The chemical problem at this site is that it consists mostly of beta strands, with hydrophobic side chains lying right beside acidic and basic ones. A binder has to cover the greasy parts without stranding a charge or a backbone polar group away from water. The target is an antirepressor protein C-terminal domain-containing protein from Gammaproteobacteria, and the binder is a 69-residue minibinder.

Target sequence, possibly one domain of the protein: MGDSIPITLQSRETIPIDGSLVAQALGMDSATFRRLLDQGRIKTLCERGTDEDEGMFRISFYHNAARVRLIVDQQGVSRQPMEIRPNNA

Starting binder: SPLRFMTEELIAGEASPGTVAQTLVRRLSREEILEFLREFAKEVSEEMRSDVEELIRESEEYFEELRRQ

A model of the two together, with the target as the first chain:
Amino acid sequence: MGDSIPITLQSRETIPIDGSLVAQALGMDSATFRRLLDQGRIKTLCERGTDEDEGMFRISFYHNAARVRLIVDQQGVSRQPMEIRPNNA
Amino acid sequence: SPLRFMTEELIAGEASPGTVAQTLVRRLSREEILEFLREFAKEVSEEMRSDVEELIRESEEYFEELRRQ
């Protein structure tokens, strides 16, 4: 739980995201990831699922030319691997 | 499919301090969603802007499909 990154929803609920896994997928260590996130240099987008994806969320993390995308439930549990577009600068 | 995640409600998560400048924790109209995504595209790097623009295009197609129903 030490690396959890909360995503705030309506009604102040959060989705805990394993920040160490996202950092690794972005090619950086967790400390760097947290620093960049705190500085606003990693942009996030959260999309709420509909129809057969009701109750699921798609969360995207963008940094430079890299994108990491997760599909999780409200508890942050994923049923499929992260989608990774690495930074090949 | 990507279309199943395009909702009439976009949640701009505030992941932690220093992210999302404006939390949109309310239901947005289709036009408001597209406008939000266009502003978000300006916030990502130039290299990633095409990725967000593709999301905008997919959203437009999804909303148009819904109108035909």

Every structure and change in binding here is computed, not measured. Each mutant is built on the best design so far, which I call the incumbent.

Start with D51->S plus L55->I, in the binder's second helix. D51 hydrogen-bonds to target Y62 and forms salt bridges with target R67 and R85, while L55 rests against target E47. Benchmarked against the incumbent, this mutant ranks lower for predicted binding and is dropped. It has no reliable pose to inspect. Serine gives up charge and reach, and beta-branched isoleucine suits a helix less well than leucine, but neither edit can be blamed separately.

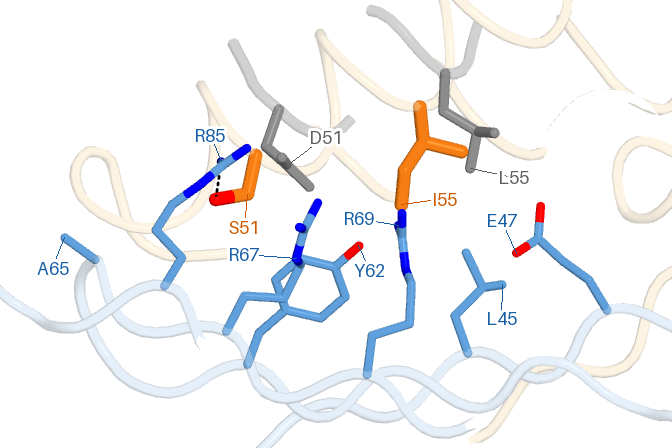
D51->S and L55->I near target E47, Y62, R67 and R85, with old side chains gray, new ones orange and target residues blue. Dashes in these pictures mark polar contacts in a single prediction; the discussion ignores those that don't recur across predictions.

T7->L changes a threonine in the binder's first strand that lies against target R48, G49 and T50. The predicted affinity reads down, so threonine stays. The mutant cannot be placed with confidence; perhaps the larger leucine fits poorly among these particular neighbors.

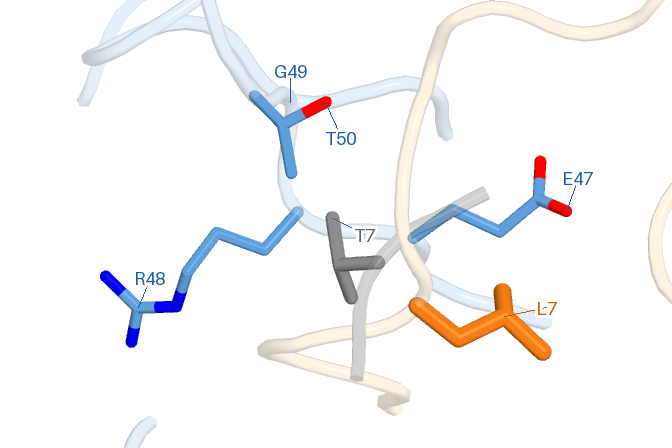
T7->L laid onto the incumbent's pose, beside target E47, R48, G49 and T50.

Next come M48->I and Y62->H in the binder's second helix. M48 nestles among target Y62, A65, A66, R67 and R85, whereas the binder's own Y62 only grazes target T50 and D51. If these edits go ahead, the incumbent is expected to remain the better binder. No dependable pose emerges. I suspect isoleucine cannot follow methionine's long, flexible path, though the histidine could also matter.

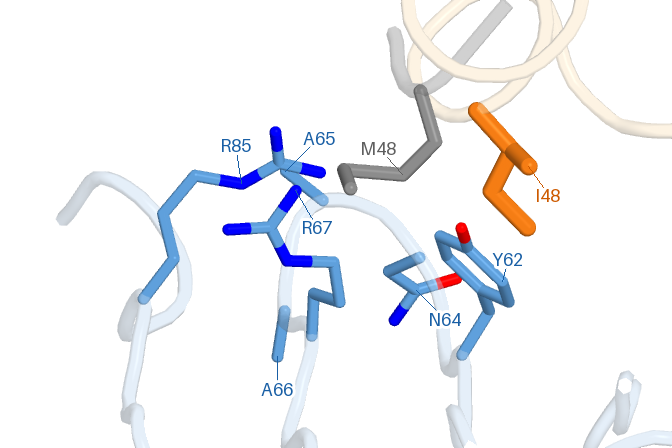
M48->I among target Y62, A65, A66, R67 and R85.

F36->L, F40->Y and L55->I go in together. In the binder's first helix, F36 brushes target L45 and F40 covers target K43, T44, L45 and Y62; binder L55 meets target E47. In this mutant, modelled target binding is diminished, and the edits are discarded. The geometry is uncertain, but burying a new hydroxyl at position 40 is one plausible cost.

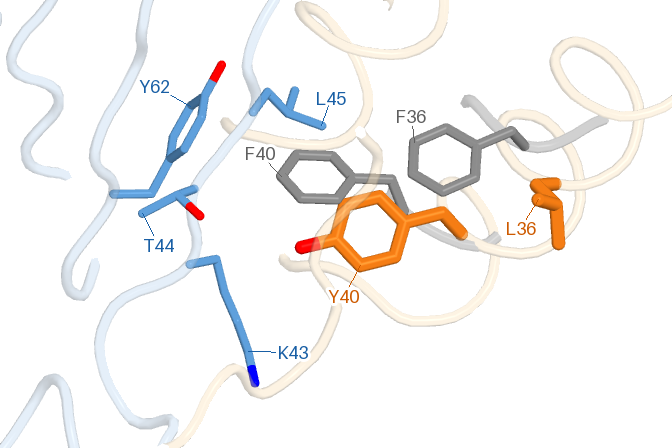
F40->Y and F36->L beside target K43, T44, L45 and Y62.

Another mutant combines F5->N, M48->E and Y62->K. Binder F5 contacts target G49, D53, M56, F57, R58 and I71, M48 occupies the patch around target Y62, and binder Y62 is peripheral. Set against the incumbent, it ranks lower for computed binding and is not kept. There is no trustworthy pose, but making all these side chains polar probably sacrifices hydrophobic burial.

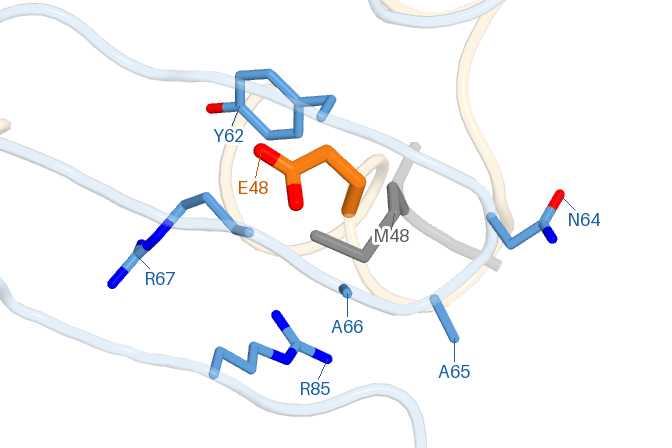
M48->E laid onto the incumbent's pose, near target Y62, A65, R67 and R85.

Now take G13->E with L55->K. G13, in the binder's second strand, hardly reaches target T44, and L55 leans on target E47. Predicted affinity reads up, and this becomes the incumbent.

Binder E13 forms a salt bridge with target R12, and K55 forms one with target E47, despite sitting near the positive target R58. The pose also shifts: binder M6 and E8 gain backbone hydrogen bonds with target R48 and C46, respectively, while binder E9 loses its salt bridge to target R48. The gain could come from the longer strand pairing as much as from either new charge.

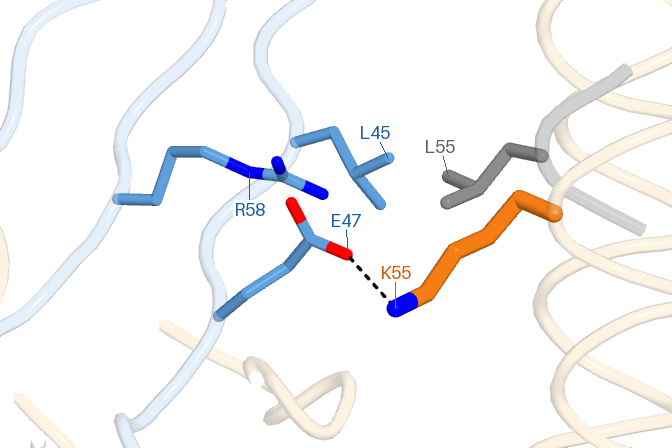
L55->K beside target L45, E47 and R58.

On that background come F5->W and M48->E. Binder F5 now touches target E47, G49, D53, F57, R58 and I71, and M48 touches target Y62, A65 and R67. Should this pair go ahead, the incumbent is still predicted to bind better, so it stays. Tryptophan keeps the old contacts and adds target R48 and M56. Glutamate holds only target Y62, and binder E13 loses its salt bridge. Poorer packing at position 48 is a likely cost, although tryptophan's extra contacts need not be favorable.

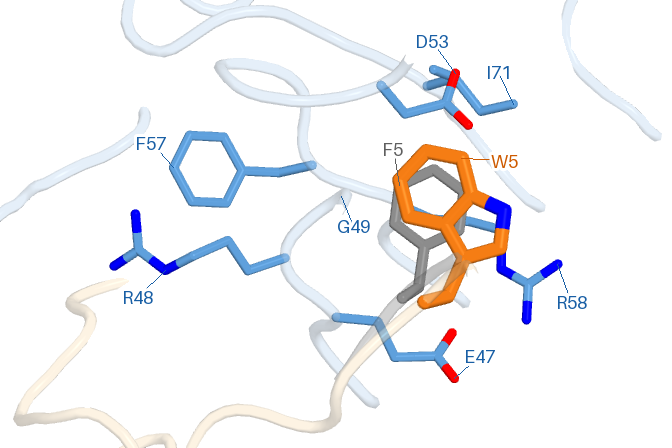
F5->W among target E47, R48, G49, D53, F57, R58 and I71.

T7->L is tried in the shifted pose, where the threonine only skims target L45, C46 and E47. The mutant's predicted binding is greatly diminished, and it is set aside with no credible pose. Such light contacts do not explain so large a loss.

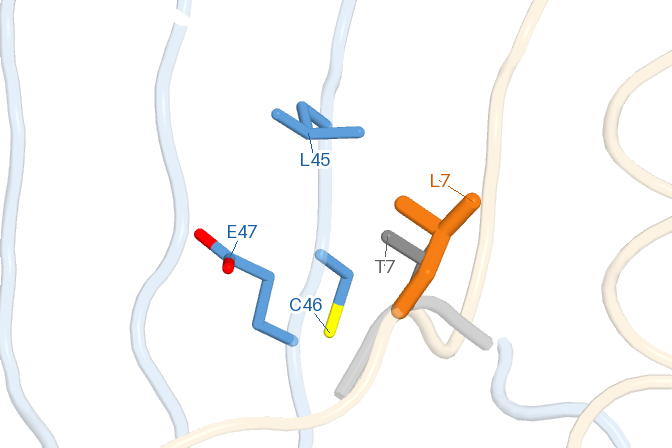
T7->L next to target L45, C46 and E47.

E13->F and F40->Y alter the binder's salt bridge to target R12 and its ring over target K43, T44, L45 and Y62. Compared with the incumbent, this mutant ranks far lower for predicted binding and is dropped. Its placement is unresolved. Both mutants containing F40->Y lose, which suggests the hydroxyl is unwelcome, but neither isolates it.

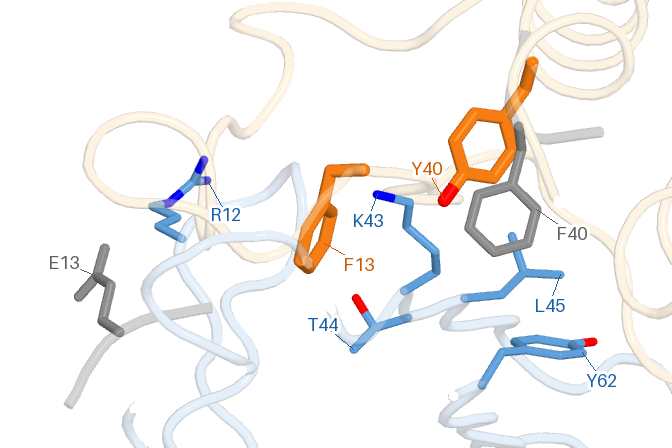
F40->Y and E13->F with target R12, K43, T44, L45 and Y62.

F5->D comes with R27->K. Binder F5 fills the patch that includes target F57 and I71, and the loop residue R27 lies against the like-charged target R48. Computed affinity reads sharply down, leaving the incumbent in place. Without a firm pose I can only infer the cause: lysine preserves the charge at 27, while aspartate removes a ring and would put an acid near target E47 and D53.

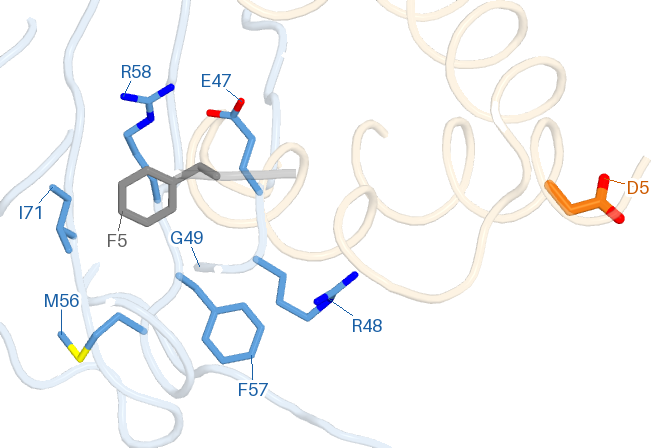
F5->D laid onto the incumbent's pose, near target E47, F57, R58 and I71.

Q22->I is a single edit in the binder's third strand. The glutamine pairs its backbone with target I15 and rests on target C46 and I59. If it goes ahead, the incumbent is predicted to be outperformed by a wide margin, so I22 is carried forward.

Isoleucine keeps the same partners. Elsewhere, binder A12 gains contact with target T44 and binder M48 with target A66, while binder E13 loses its salt bridge. The likely explanation is a better chemical match: a polar amide is costly to bury against nonpolar residues, whereas isoleucine is hydrophobic and favors strands.

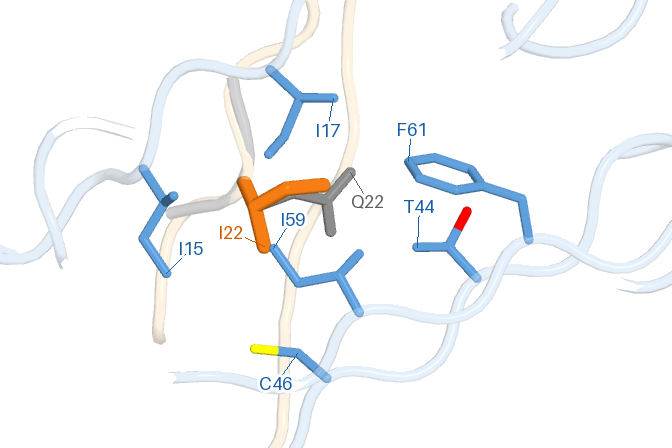
Q22->I among target I15, I17, C46, I59 and F61.

F36->Y and K55->L follow. Binder F36 sits on target L45, and K55 pairs with target E47 close to target R58. In this mutant, predicted target binding is enhanced, making it the incumbent. Y36 keeps its contact with target L45, and L55 touches target E47 without the salt bridge. Binder I22 now reaches target F61 and binder T23 hydrogen-bonds to target T14, though some contacts near the binder's N-terminus go. Either edit could be responsible, but the lysine's salt bridge appears dispensable.

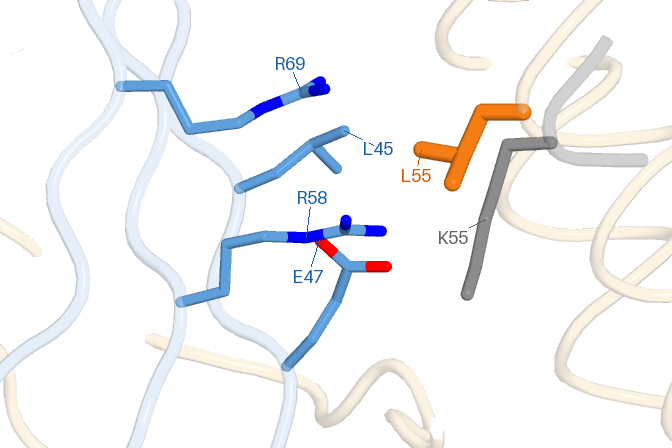
K55->L near target L45, E47, R58 and R69.

L10->Q and A12->Y both sit in the binder's second strand, where L10 covers target T44, L45 and C46 and A12 touches target T44. Benchmarked against the incumbent, the mutant ranks lower for modelled binding and is rejected. Q10 hydrogen-bonds to the backbone of target T44, and Y12 meets target L37 and hydrogen-bonds to target D38. However, binder I22 leaves target F61, binder L55 leaves target E47, and binder D51 loses a salt bridge with target R69. The new hydrogen bonds may not repay that disruption.

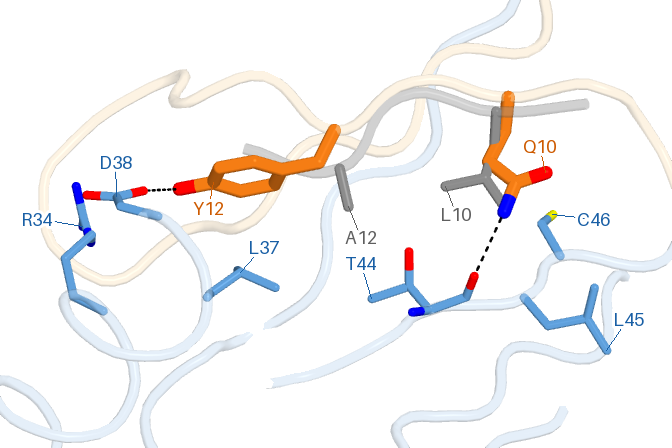
L10->Q and A12->Y with target L37, D38, T44, L45 and C46.

E13->G and S59->Y change two lightly engaged binder residues: E13 now just brushes target L37, and S59 has no persistent partner. Predicted affinity reads about flat, so the incumbent stands. G13 makes no lasting contact, while Y59 hydrogen-bonds to target E47. Gains and losses elsewhere may cancel, or both edits may simply matter little here.

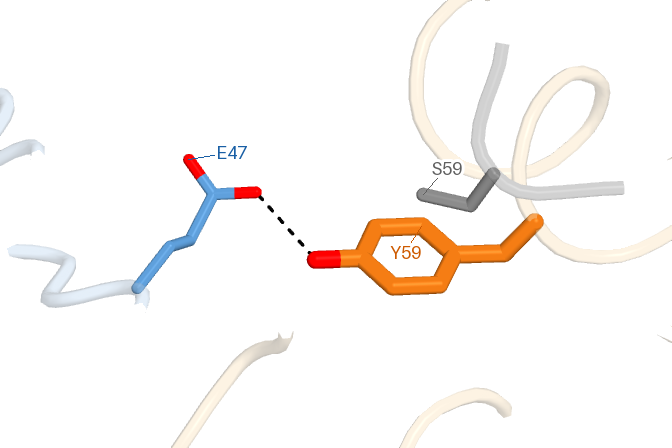
S59->Y beside target E47.

V44->F enlarges a binder loop residue that contacts target K43 and Y62. With this edit made, the incumbent is expected to be the better binder, and valine stays. Phenylalanine keeps both partners, but neighboring binder S45 loses its packing and hydrogen bond with target N64. The ring probably nudges the loop out of position.

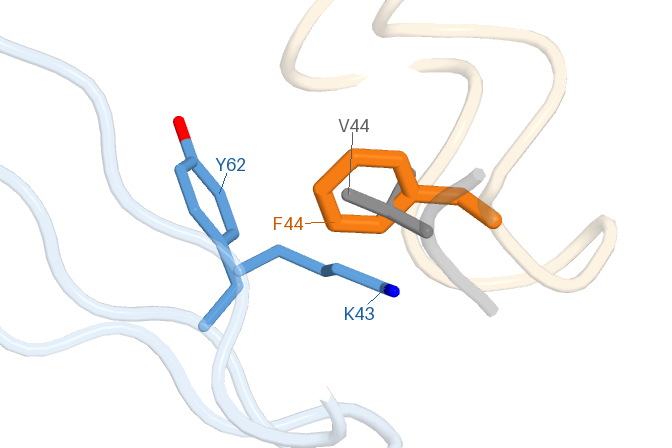
V44->F against target K43 and Y62.

D51->F replaces the binder aspartate that hydrogen-bonds to target Y62 and pairs with target R67, R69 and R85. The mutant's computed binding is roughly preserved, and the incumbent is retained. Phenylalanine merely lies against target R85. Exposed salt bridges often yield little net energy because their charges are already well hydrated, so a ring on an arginine may be a fair trade.

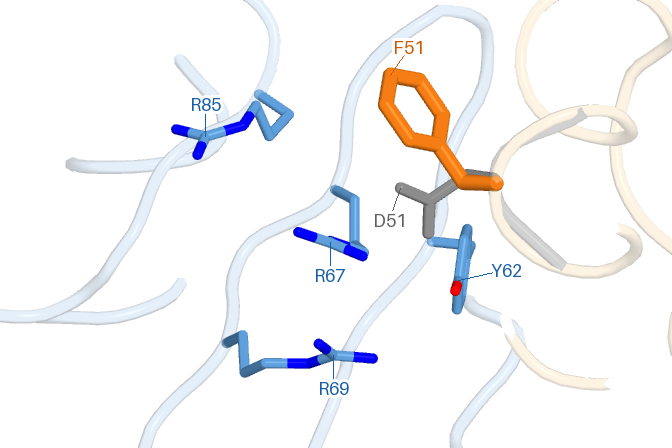
D51->F near target Y62, R67, R69 and R85.

T7->L, L10->S and S59->Y are made together. Binder T7 lightly touches target L45, C46 and E47, L10 covers target T44, L45 and C46, and S59 has no stable contact. Weighed against the incumbent, this mutant ranks higher for predicted binding and replaces it.

L7 settles onto target L45 and E47, S10 scarcely reaches target C46, and Y59 hydrogen-bonds to target E47. Since T7->L loses twice on its own, context seems decisive. Shrinking binder residue 10 may make room for the leucine, but Y59 and the edits accepted in between could also contribute.

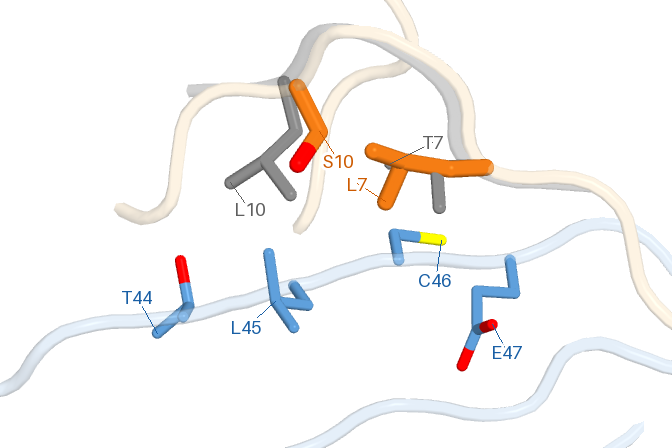
T7->L and L10->S beside target T44, L45, C46 and E47.

That mutant is the best overall, ranking far above the start for predicted binding, with a confidently modelled interface. It carries T7->L, L10->S, G13->E, Q22->I, F36->Y and S59->Y.

Final binder: SPLRFMLEESIAEEASPGTVAITLVRRLSREEILEYLREFAKEVSEEMRSDVEELIREYEEYFEELRRQ

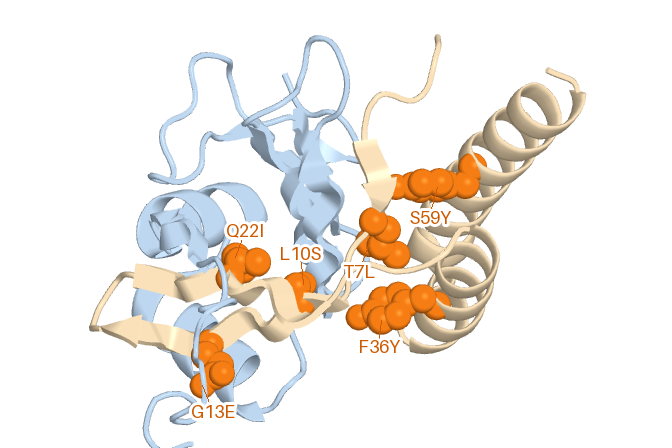
The whole final complex, with the target pale blue, the binder pale orange and side chains that differ from the start as orange spheres.

For this target, the predictions favor backbone pairing along two stretches: binder R4, M6 and E8 with target T50, R48 and C46, and binder G18, V20, I22 and L24 with target G19, I17, I15 and E13. The clearest side-chain preference is for hydrophobic isoleucine at binder position 22, over target C46, I59 and F61. They also favor keeping phenylalanine at binder positions 5 and 40, flexible methionine at 48 and compact valine at 44, with the last three gathered around target Y62. The evidence for 5, 40 and 48 comes only from combined edits.

Charge pairs look more negotiable, since binder position 51 does about equally well with aspartate or phenylalanine and 55 does not need lysine. What the predictions discourage on the binder is small polar or acidic residues at 5, glutamate at 48, a bulky ring at 44 and probably tyrosine at 40. Leucine at 7 is favored only in the design that also has S10 and Y59, so treat those three as a set.